# A nanobody against a cupin, change by change

On this cupin domain-containing protein, our nanobody covers a patch of strands and loops where aromatic rings sit among mostly acidic side chains. The structures and outcomes here are all computed, so read every effect on binding as a prediction.

Target: MNNLLTELPENLTGEVFQTIIENKGVKIERITSLGQVTPAGEWYDQPQNEWVLLLQGRARLAFEDGREQSLQPGDHAWLPAHCRHRVSWTDPDQPTLWLAVHWPRPE

Starting nanobody: EVQLVESGGGLVQPGGSLRLSCAASGRTSSIKLMAWFRQAPGQEREFVAGIRVSSGRTLYADSVRGRFTNSRDNSKNTLYLQMNSLRAEDTAVYYCAASIKDSFFGISNVGKSDYWGQGTLVTVSS

Predicted starting complex, target first:
């Protein structure tokens, strides 16, 4: 797959994760959502650093301190290790495509 | 097929700590998701923590936020749950679950078609 904006998953009843590259602890993946959110009362909290770029669609992130960040195509977010966050909204009327890069914290 | 075996449960005082282990065997390379659930007497089974194997992406229930740490040792195919600052309401049978599907909408809604361990009892009593 050479174009991340094409060849969308056939079934979007849940988020779909597709690995693009995995090398030496770095992982790059496309995430496709259609209205899915992190369920209420659940939070991401992970040991790896993460950077995400919204390629298509619209989404919103919510953070532990109550701050929210809306994303449109071209927007990105830095999610350092153990930054507690959730996906509070994704557009239910069109697919939202994310590019996510994960890498380990320095020891 | 995938088999899951939990261990590490026991009796502990409030404020104490326990570490649960879930050893996976069989076709472990096909596992995409692993999670901990718990069930207290008279209650429905509830999600505690989950991890996406490939990325290490980790999700926690708000009730355990800041107290529990979910982690996985890839070389041993073992999922751990480090439980700190335990409270009486954490008393439950803790279950390990795994899925070979990477469609991760609502890992907290893992169904009966996924793989489950037998459970390990955690009792927090003063």
């Amino acid at each position: 797959m050479n174009n991340l904006l094409t060849e969308l998953p056939e079934n979007l009843t849940g988020e779909v994760f597709q690995t693009i590259i995995e090398n030496k602890g770095v992982k790059i993946e496309r995430i496709t959502s259609l209205g899915q959110v992190t369920p209420a009362g659940e939070w991401y909290d992970q040991p790896q650093n993460e950077w995400v770029l919204l390629l298509q669609g619209r989404a919103r992130l919510a953070f532990e301190d109550g701050r929210e960040q809306s994303l449109q195509p071209g927007d990105h977010a830095w999610l350092p290790a153990h930054c507690r966050h959730r996906v509070s909204w994704t557009d239910p009327d069109q697919p939202t495509l994310w590019l996510a890069v994960h890498w380990p914290r320095p020891e | 097929e995938v088999q899951l075996v939990e261990s590490g449960g026991g009796l502990v005082q409030p404020g104490g700590s326990l570490r649960l282990s879930c050893a996976a065997s069989g076709r472990t390379s096909s596992i995409k998701l692993m999670a901990w659930f718990r069930q207290a007497p008279g209650q429905e089974r509830e999600f505690v923590a989950g991890i996406r194997v490939s990325s290490g992406r980790t999700l926690y229930a708000d009730s355990v936020r800041g107290r529990f740490t979910n982690s996985r040792d890839n070389s041993k195919n073992t999922l751990y749950l480090q439980m700190n600052s335990l409270r009486a309401e954490d008393t439950a049978v803790y279950y390990c679950a795994a899925s070979i599907k990477d469609s991760f909408f609502g890992i907290s809604n893992v169904g009966k078609s996924d793989y489950w361990g037998q459970g390990t009892l955690v009792t927090v009593s003063s």

Numbering runs sequentially along each chain, with no antibody scheme. In the binder's CDR2 loop, R52 and R57 form salt bridges with target E29, and R57 also pairs with target E50. Binder T58, Y60 and D62 make backbone hydrogen bonds along target G41 to D45. In CDR3, F104 rests on target F17 and F105 on target Q36.

Each design is compared with its parent, the best design so far.

## CDR3 and its neighbours

Q: Does S54D/L59F/F104L/F105Y cost us any binding?

A: Yes, predicted binding falls. In the parent, S54 hydrogen-bonds with target K27 through a backbone group, and L59 lies across target E42, W43 and Y44. Both are replaced, along with the CDR3 phenylalanines. The design cannot be placed reliably, so the cause stays open.

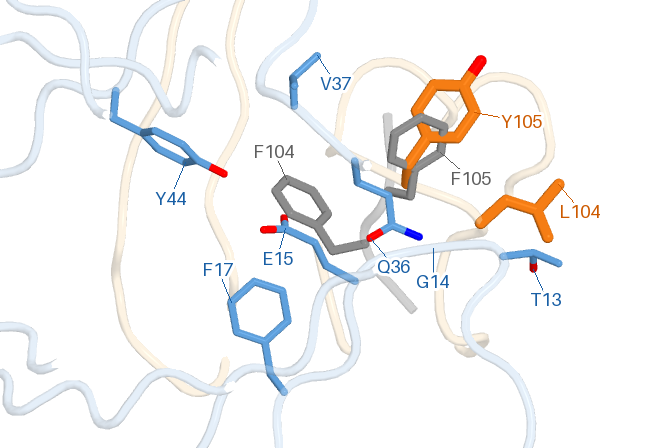
F105Y and F104L overlaid on the parent's pose near target F17 and Q36, with old side chains gray, new ones orange and target residues blue. Each close-up shows one of several predicted models, with close polar atoms joined by dashes; only those that persist from model to model count as bonds in the text.

Q: Does S54R/F105M/S108G show enhanced affinity over the parent?

A: No, modelled affinity is diminished. Glycine lacks the hydroxyl of binder S108, which hydrogen-bonds to target E42, and methionine replaces the ring against target Q36. Either loss could matter, as could arginine near target K27, but the new contacts are uncertain.

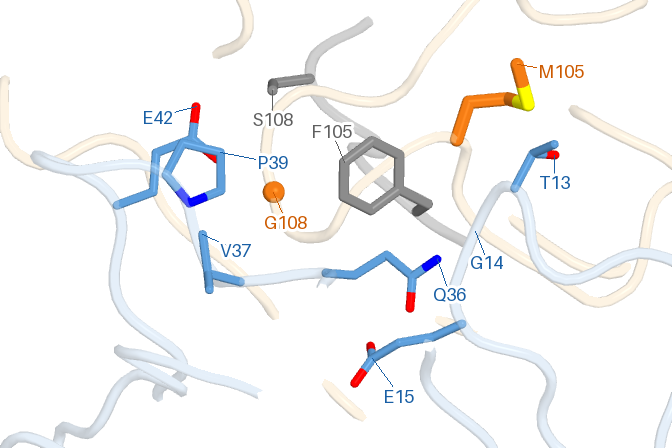
F105M and S108G near target Q36, P39 and E42.

Q: What is the impact of S103D on binding strength?

A: Predicted strength decreases sharply. Binder S103 only grazes target G14 and E15, yet this change alone leaves no dependable pose. A plausible reading is that a carboxylate is unwelcome beside the acidic E15.

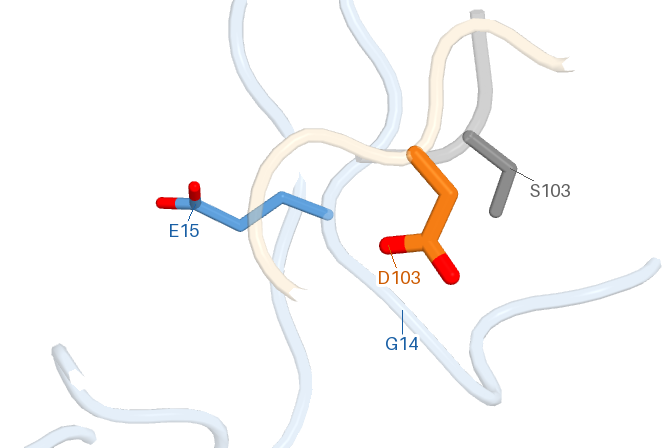
S103D beside target G14 and E15.

Q: True or false: S55D/F104P/S108G binds less tightly than the parent.

A: True, it is expected to bind less tightly, and its placement is unclear. Proline removes the ring on target F17, S108 is replaced again, and aspartate adds negative charge where binder S55 skims target E29. Any of these might contribute.

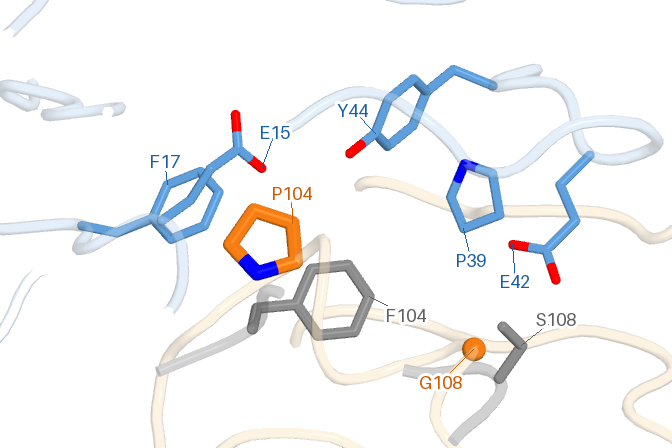
F104P and S108G overlaid on the parent's pose near target F17 and E42.

Q: Is the effect of S55G/L59F/F104N/F105E on affinity positive, negative or null?

A: Strongly negative, by prediction. The binder's rings on target F17 and Q36 both become polar side chains, which probably sacrifices packing. With CDR2 also altered and no trustworthy pose, that remains an inference.

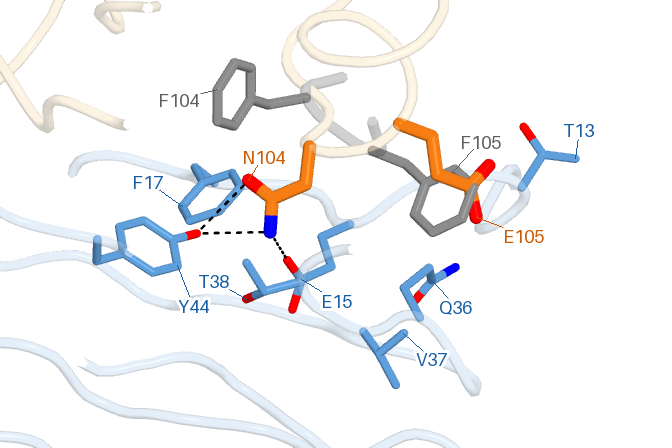
F105E and F104N near target E15, F17 and Q36.

## Across CDR2 and CDR3

Q: Do we give up any binding with R52S/S54T/R57K/L59I?

A: Yes, much of the predicted binding is lost. Binder R57 engages target E29, E50, Y44 and H102. Lysine keeps its charge but lacks the flat guanidinium group that can bond with several partners at once. The R52 salt bridge goes too, and the uncertain structure cannot separate these effects.

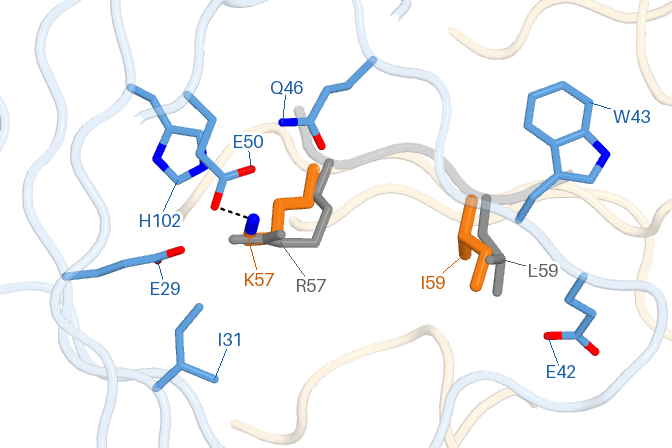
R57K and L59I among target E29, W43, E50 and H102.

Q: Does R52S/S103R/F105H/G106L enhance affinity?

A: No, computed affinity is greatly diminished, and no clear pose emerges. The binder gives up an arginine paired with target E29, alters the ring on target Q36 and adds bulk near target G14. Binder G106 has no lasting contact, though leucine there might restrict the loop's shape.

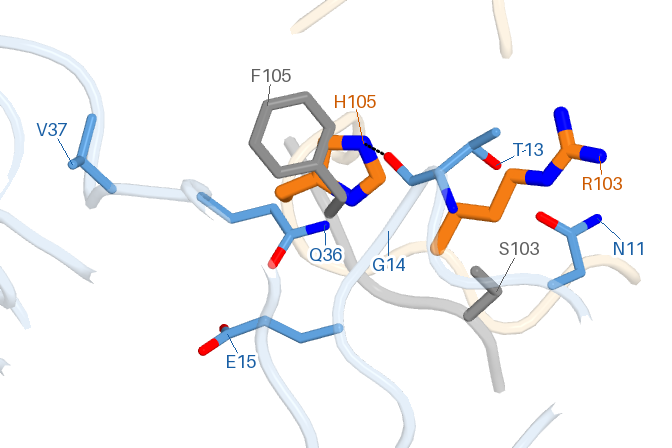
F105H and S103R near target G14, E15 and Q36.

Q: How does S55T/G56N/D102F/F105N affect binding strength?

A: Modelled strength drops steeply. Binder S55, G56 and D102 only brush the target, while F105 sits against target Q36. The new geometry is unresolved, and the old contacts do little to explain so large a loss.

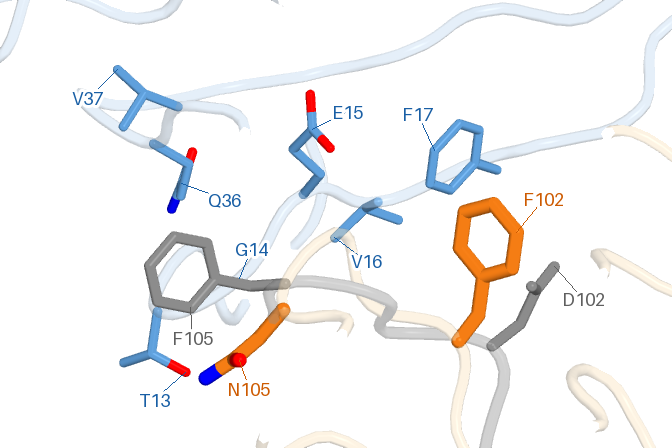
F105N and D102F overlaid on the parent's pose near target E15, F17 and Q36.

Q: True or false: G56I/T58Q/F105H binds less tightly than the parent.

A: False; it is predicted to bind more tightly and becomes the parent. Where glycine made only glancing contact, binder I56 nestles against target Q48 and H102. Q58 keeps the backbone bond to target D45, while H105 leaves target Q36 and just skims E15 and V37. The isoleucine's added packing is a likely contributor, though it is not tested alone.

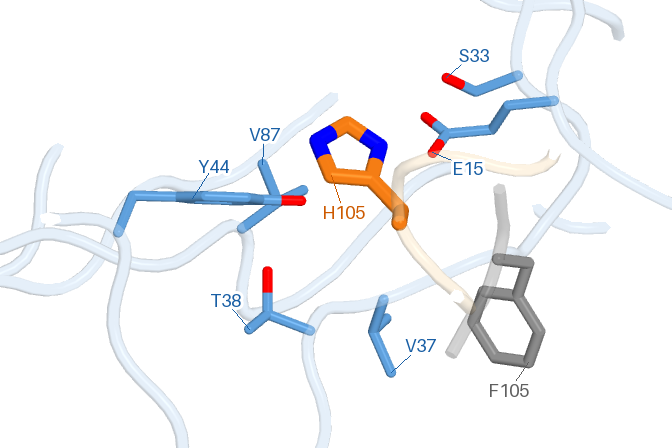
F105H, with the old binder overlaid on the new pose, near target E15 and V37.

## The region around target E29

Q: Is the effect of R52H/R57P/F104Y positive, negative or null?

A: Negative for predicted affinity. Binder H52 has no stable contact, and P57 touches target F17 and Y44 without arginine's bonds to E29, E50 and H102. Binder Y104 stays on target F17 and adds a backbone bond to E15, apparently too little to offset the lost salt bridges.

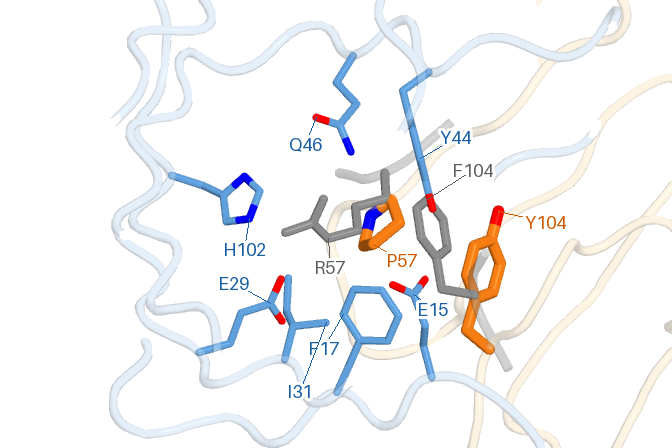
R57P and F104Y near target E15, F17, E29 and Y44.

Q: Does R52Y/R57F/H105Y/S108K cost us anything?

A: Yes, a great deal of modelled binding. Aromatic rings cannot reproduce the arginines' salt bridges to target E29 and E50, and lysine replaces the small serine bonded to target E42. Lost charge pairing is a reasonable suspect, but there is no reliable pose to check.

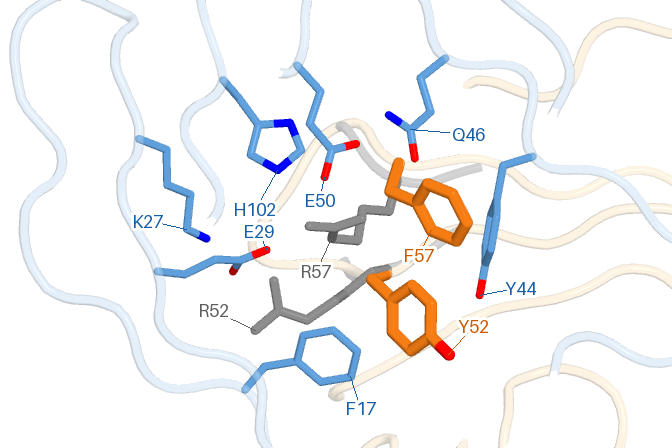
R57F and R52Y overlaid on the parent's pose near target F17, E29 and E50.

Q: Does R52L show enhanced affinity over the parent?

A: No, predicted affinity is comparable, and the parent stays. Leucine keeps the contact with target F17 but drops both the salt bridge to E29 and the positive charge near target K27, effects that may cancel. Elsewhere, binder S55 meets target F17 and H105 bonds to the backbone of target V37, while S108 loses its bond to target E42.

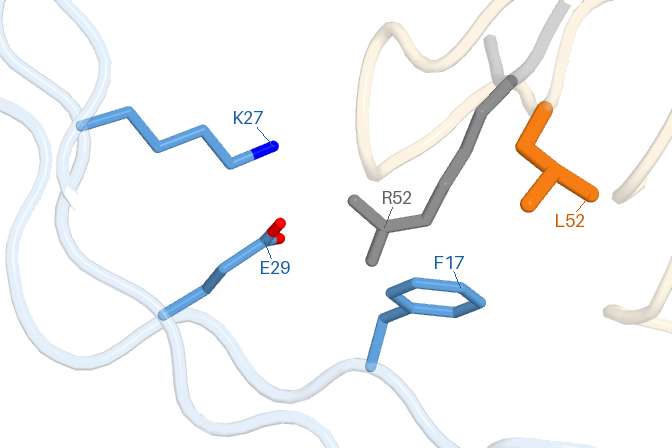
R52L beside target F17, K27 and E29.

Q: What does R52S do to binding strength?

A: Predicted strength increases greatly, making this the new parent. Serine holds no steady contact, while binder S103 now settles against target G14. Relief of repulsion from target K27 seems insufficient, since leucine removes that charge too. Perhaps a small side chain lets the loops seat better; the contacts do not fully explain the gain. The earlier designs containing R52S fare badly, but with other changes and a different parent.

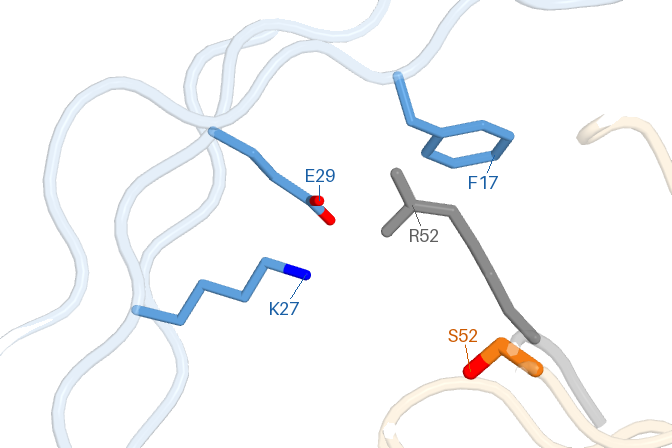
R52S beside target F17, K27 and E29.

## The contacts at target K27 and G14

Q: True or false: I56D/S103R/G106L binds less tightly than the parent.

A: True, computed binding is far weaker. The parent's I56 lies against target K27 and H102; aspartate loses that packing and sits near the like-charged target E22. Binder R103 loses the contact with target G14, and L106 finds no partner. Contacts gained elsewhere, including binder R57 on target Y44, apparently do not compensate.

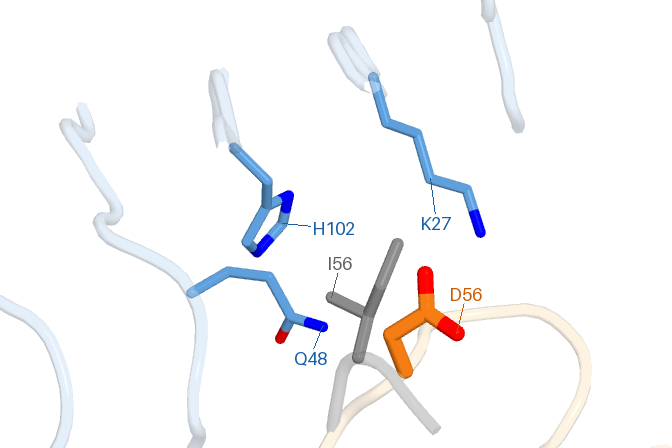
I56D near target K27, Q48 and H102.

Q: Is the effect of L33A/S103Y/H105F/S113Q positive, negative or null?

A: Positive for predicted affinity, and all these changes carry forward. Binder Y103 leans on target F17 and hydrogen-bonds to K27, a pairing that suits a ring tipped with a hydroxyl. Position 105 shifts from target Q36 to G14, while binder positions 33 and 113 still lack steady contacts. Tyrosine is an appealing explanation, but its share is not isolated.

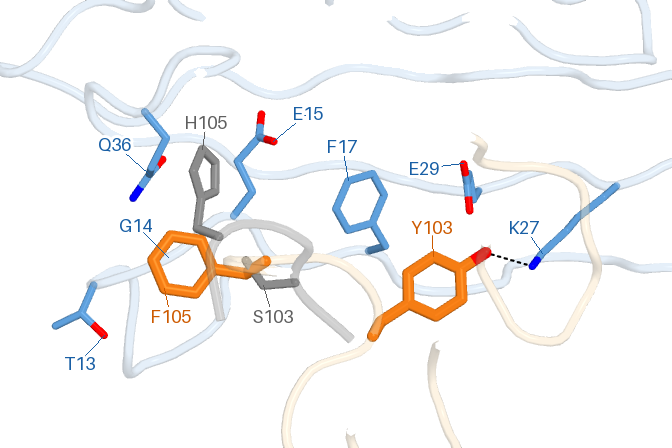
H105F and S103Y, with the old binder overlaid on the new pose, near target G14, F17 and K27.

Q: Is there a binding cost to V53W/I56G/Q58T/F105H?

A: Yes, a large predicted one. The design replaces the binder side chains resting on target K27 and H102 (I56), P47 (Q58) and G14 (F105). It also puts bulky tryptophan where V53 has no regular contact. Lost packing or crowding could be responsible, but the pose is too uncertain to tell.

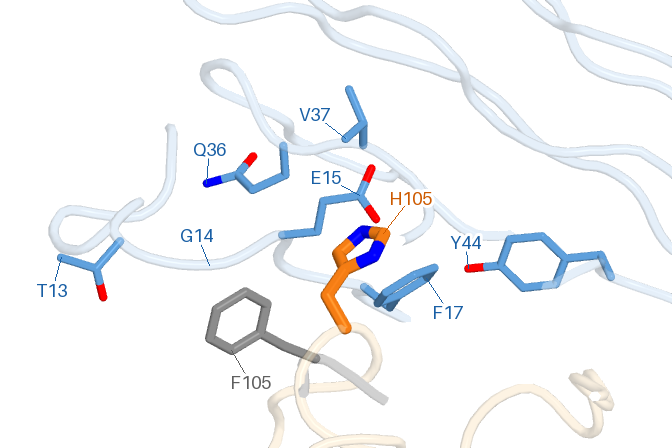
F105H overlaid on the parent's pose near target G14, E15 and Q36.

Q: Does S54I/S55A/Q58A/F104P enhance affinity?

A: No, expected affinity is much diminished. Binder positions 54 and 55 remain peripheral, and A58 keeps the backbone bond to target D45 while trading P47 for Q46. Binder P104, however, loses the packing against target F17 and Y44, and neighbouring F105 comes off target G14. That suggests proline disturbs the loop as well as removing a ring.

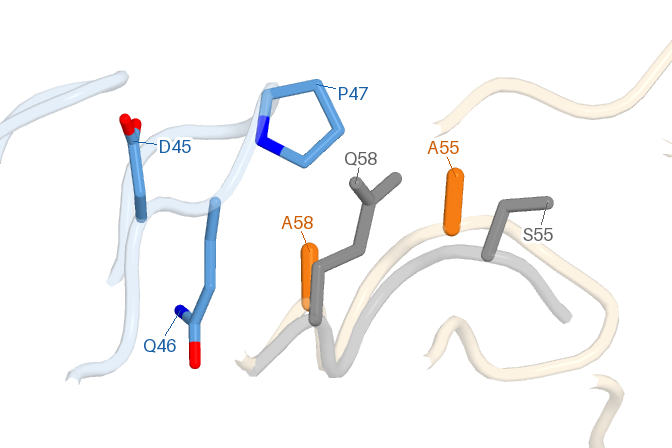
Q58A and S55A beside target D45, Q46 and P47.

## What this target wants

The best design carries L33A/R52S/G56I/T58Q/S103Y/S113Q, with F105 restored. It is predicted to bind far better than the start, and its interface is modelled with confidence.

Final nanobody: EVQLVESGGGLVQPGGSLRLSCAASGRTSSIKAMAWFRQAPGQEREFVAGISVSSIRQLYADSVRGRFTNSRDNSKNTLYLQMNSLRAEDTAVYYCAASIKDYFFGISNVGKQDYWGQGTLVTVSS

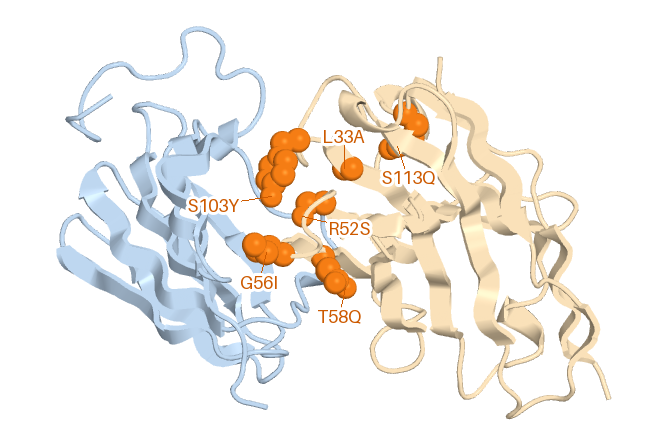
The final complex, with the target pale blue, the binder pale orange and side chains that differ from the start as orange spheres.

The predictions favor arginine at binder position 57, pairing with target E29 and E50 and hydrogen-bonding to Q46 and H102. Beside it, binder Q58, Y60 and D62 bond to the target's backbone, L59 covers target E42 to Y44, and S108 bonds to E42. Framework F47 and R65 add contacts with target E42 and E64 respectively, though neither is varied.

Around that core, the predictions favor a small serine at binder 52, the only gain traced to a single change. Evidence from combined changes supports a hydrophobic side chain at 56 against target K27 and H102, and aromatic rings at 103 to 105 over target F17, Y44 and G14.

They argue against aspartate at binder 103 and, less directly, against replacing R57 or putting an acid at 56, proline at 104 or leucine at 106.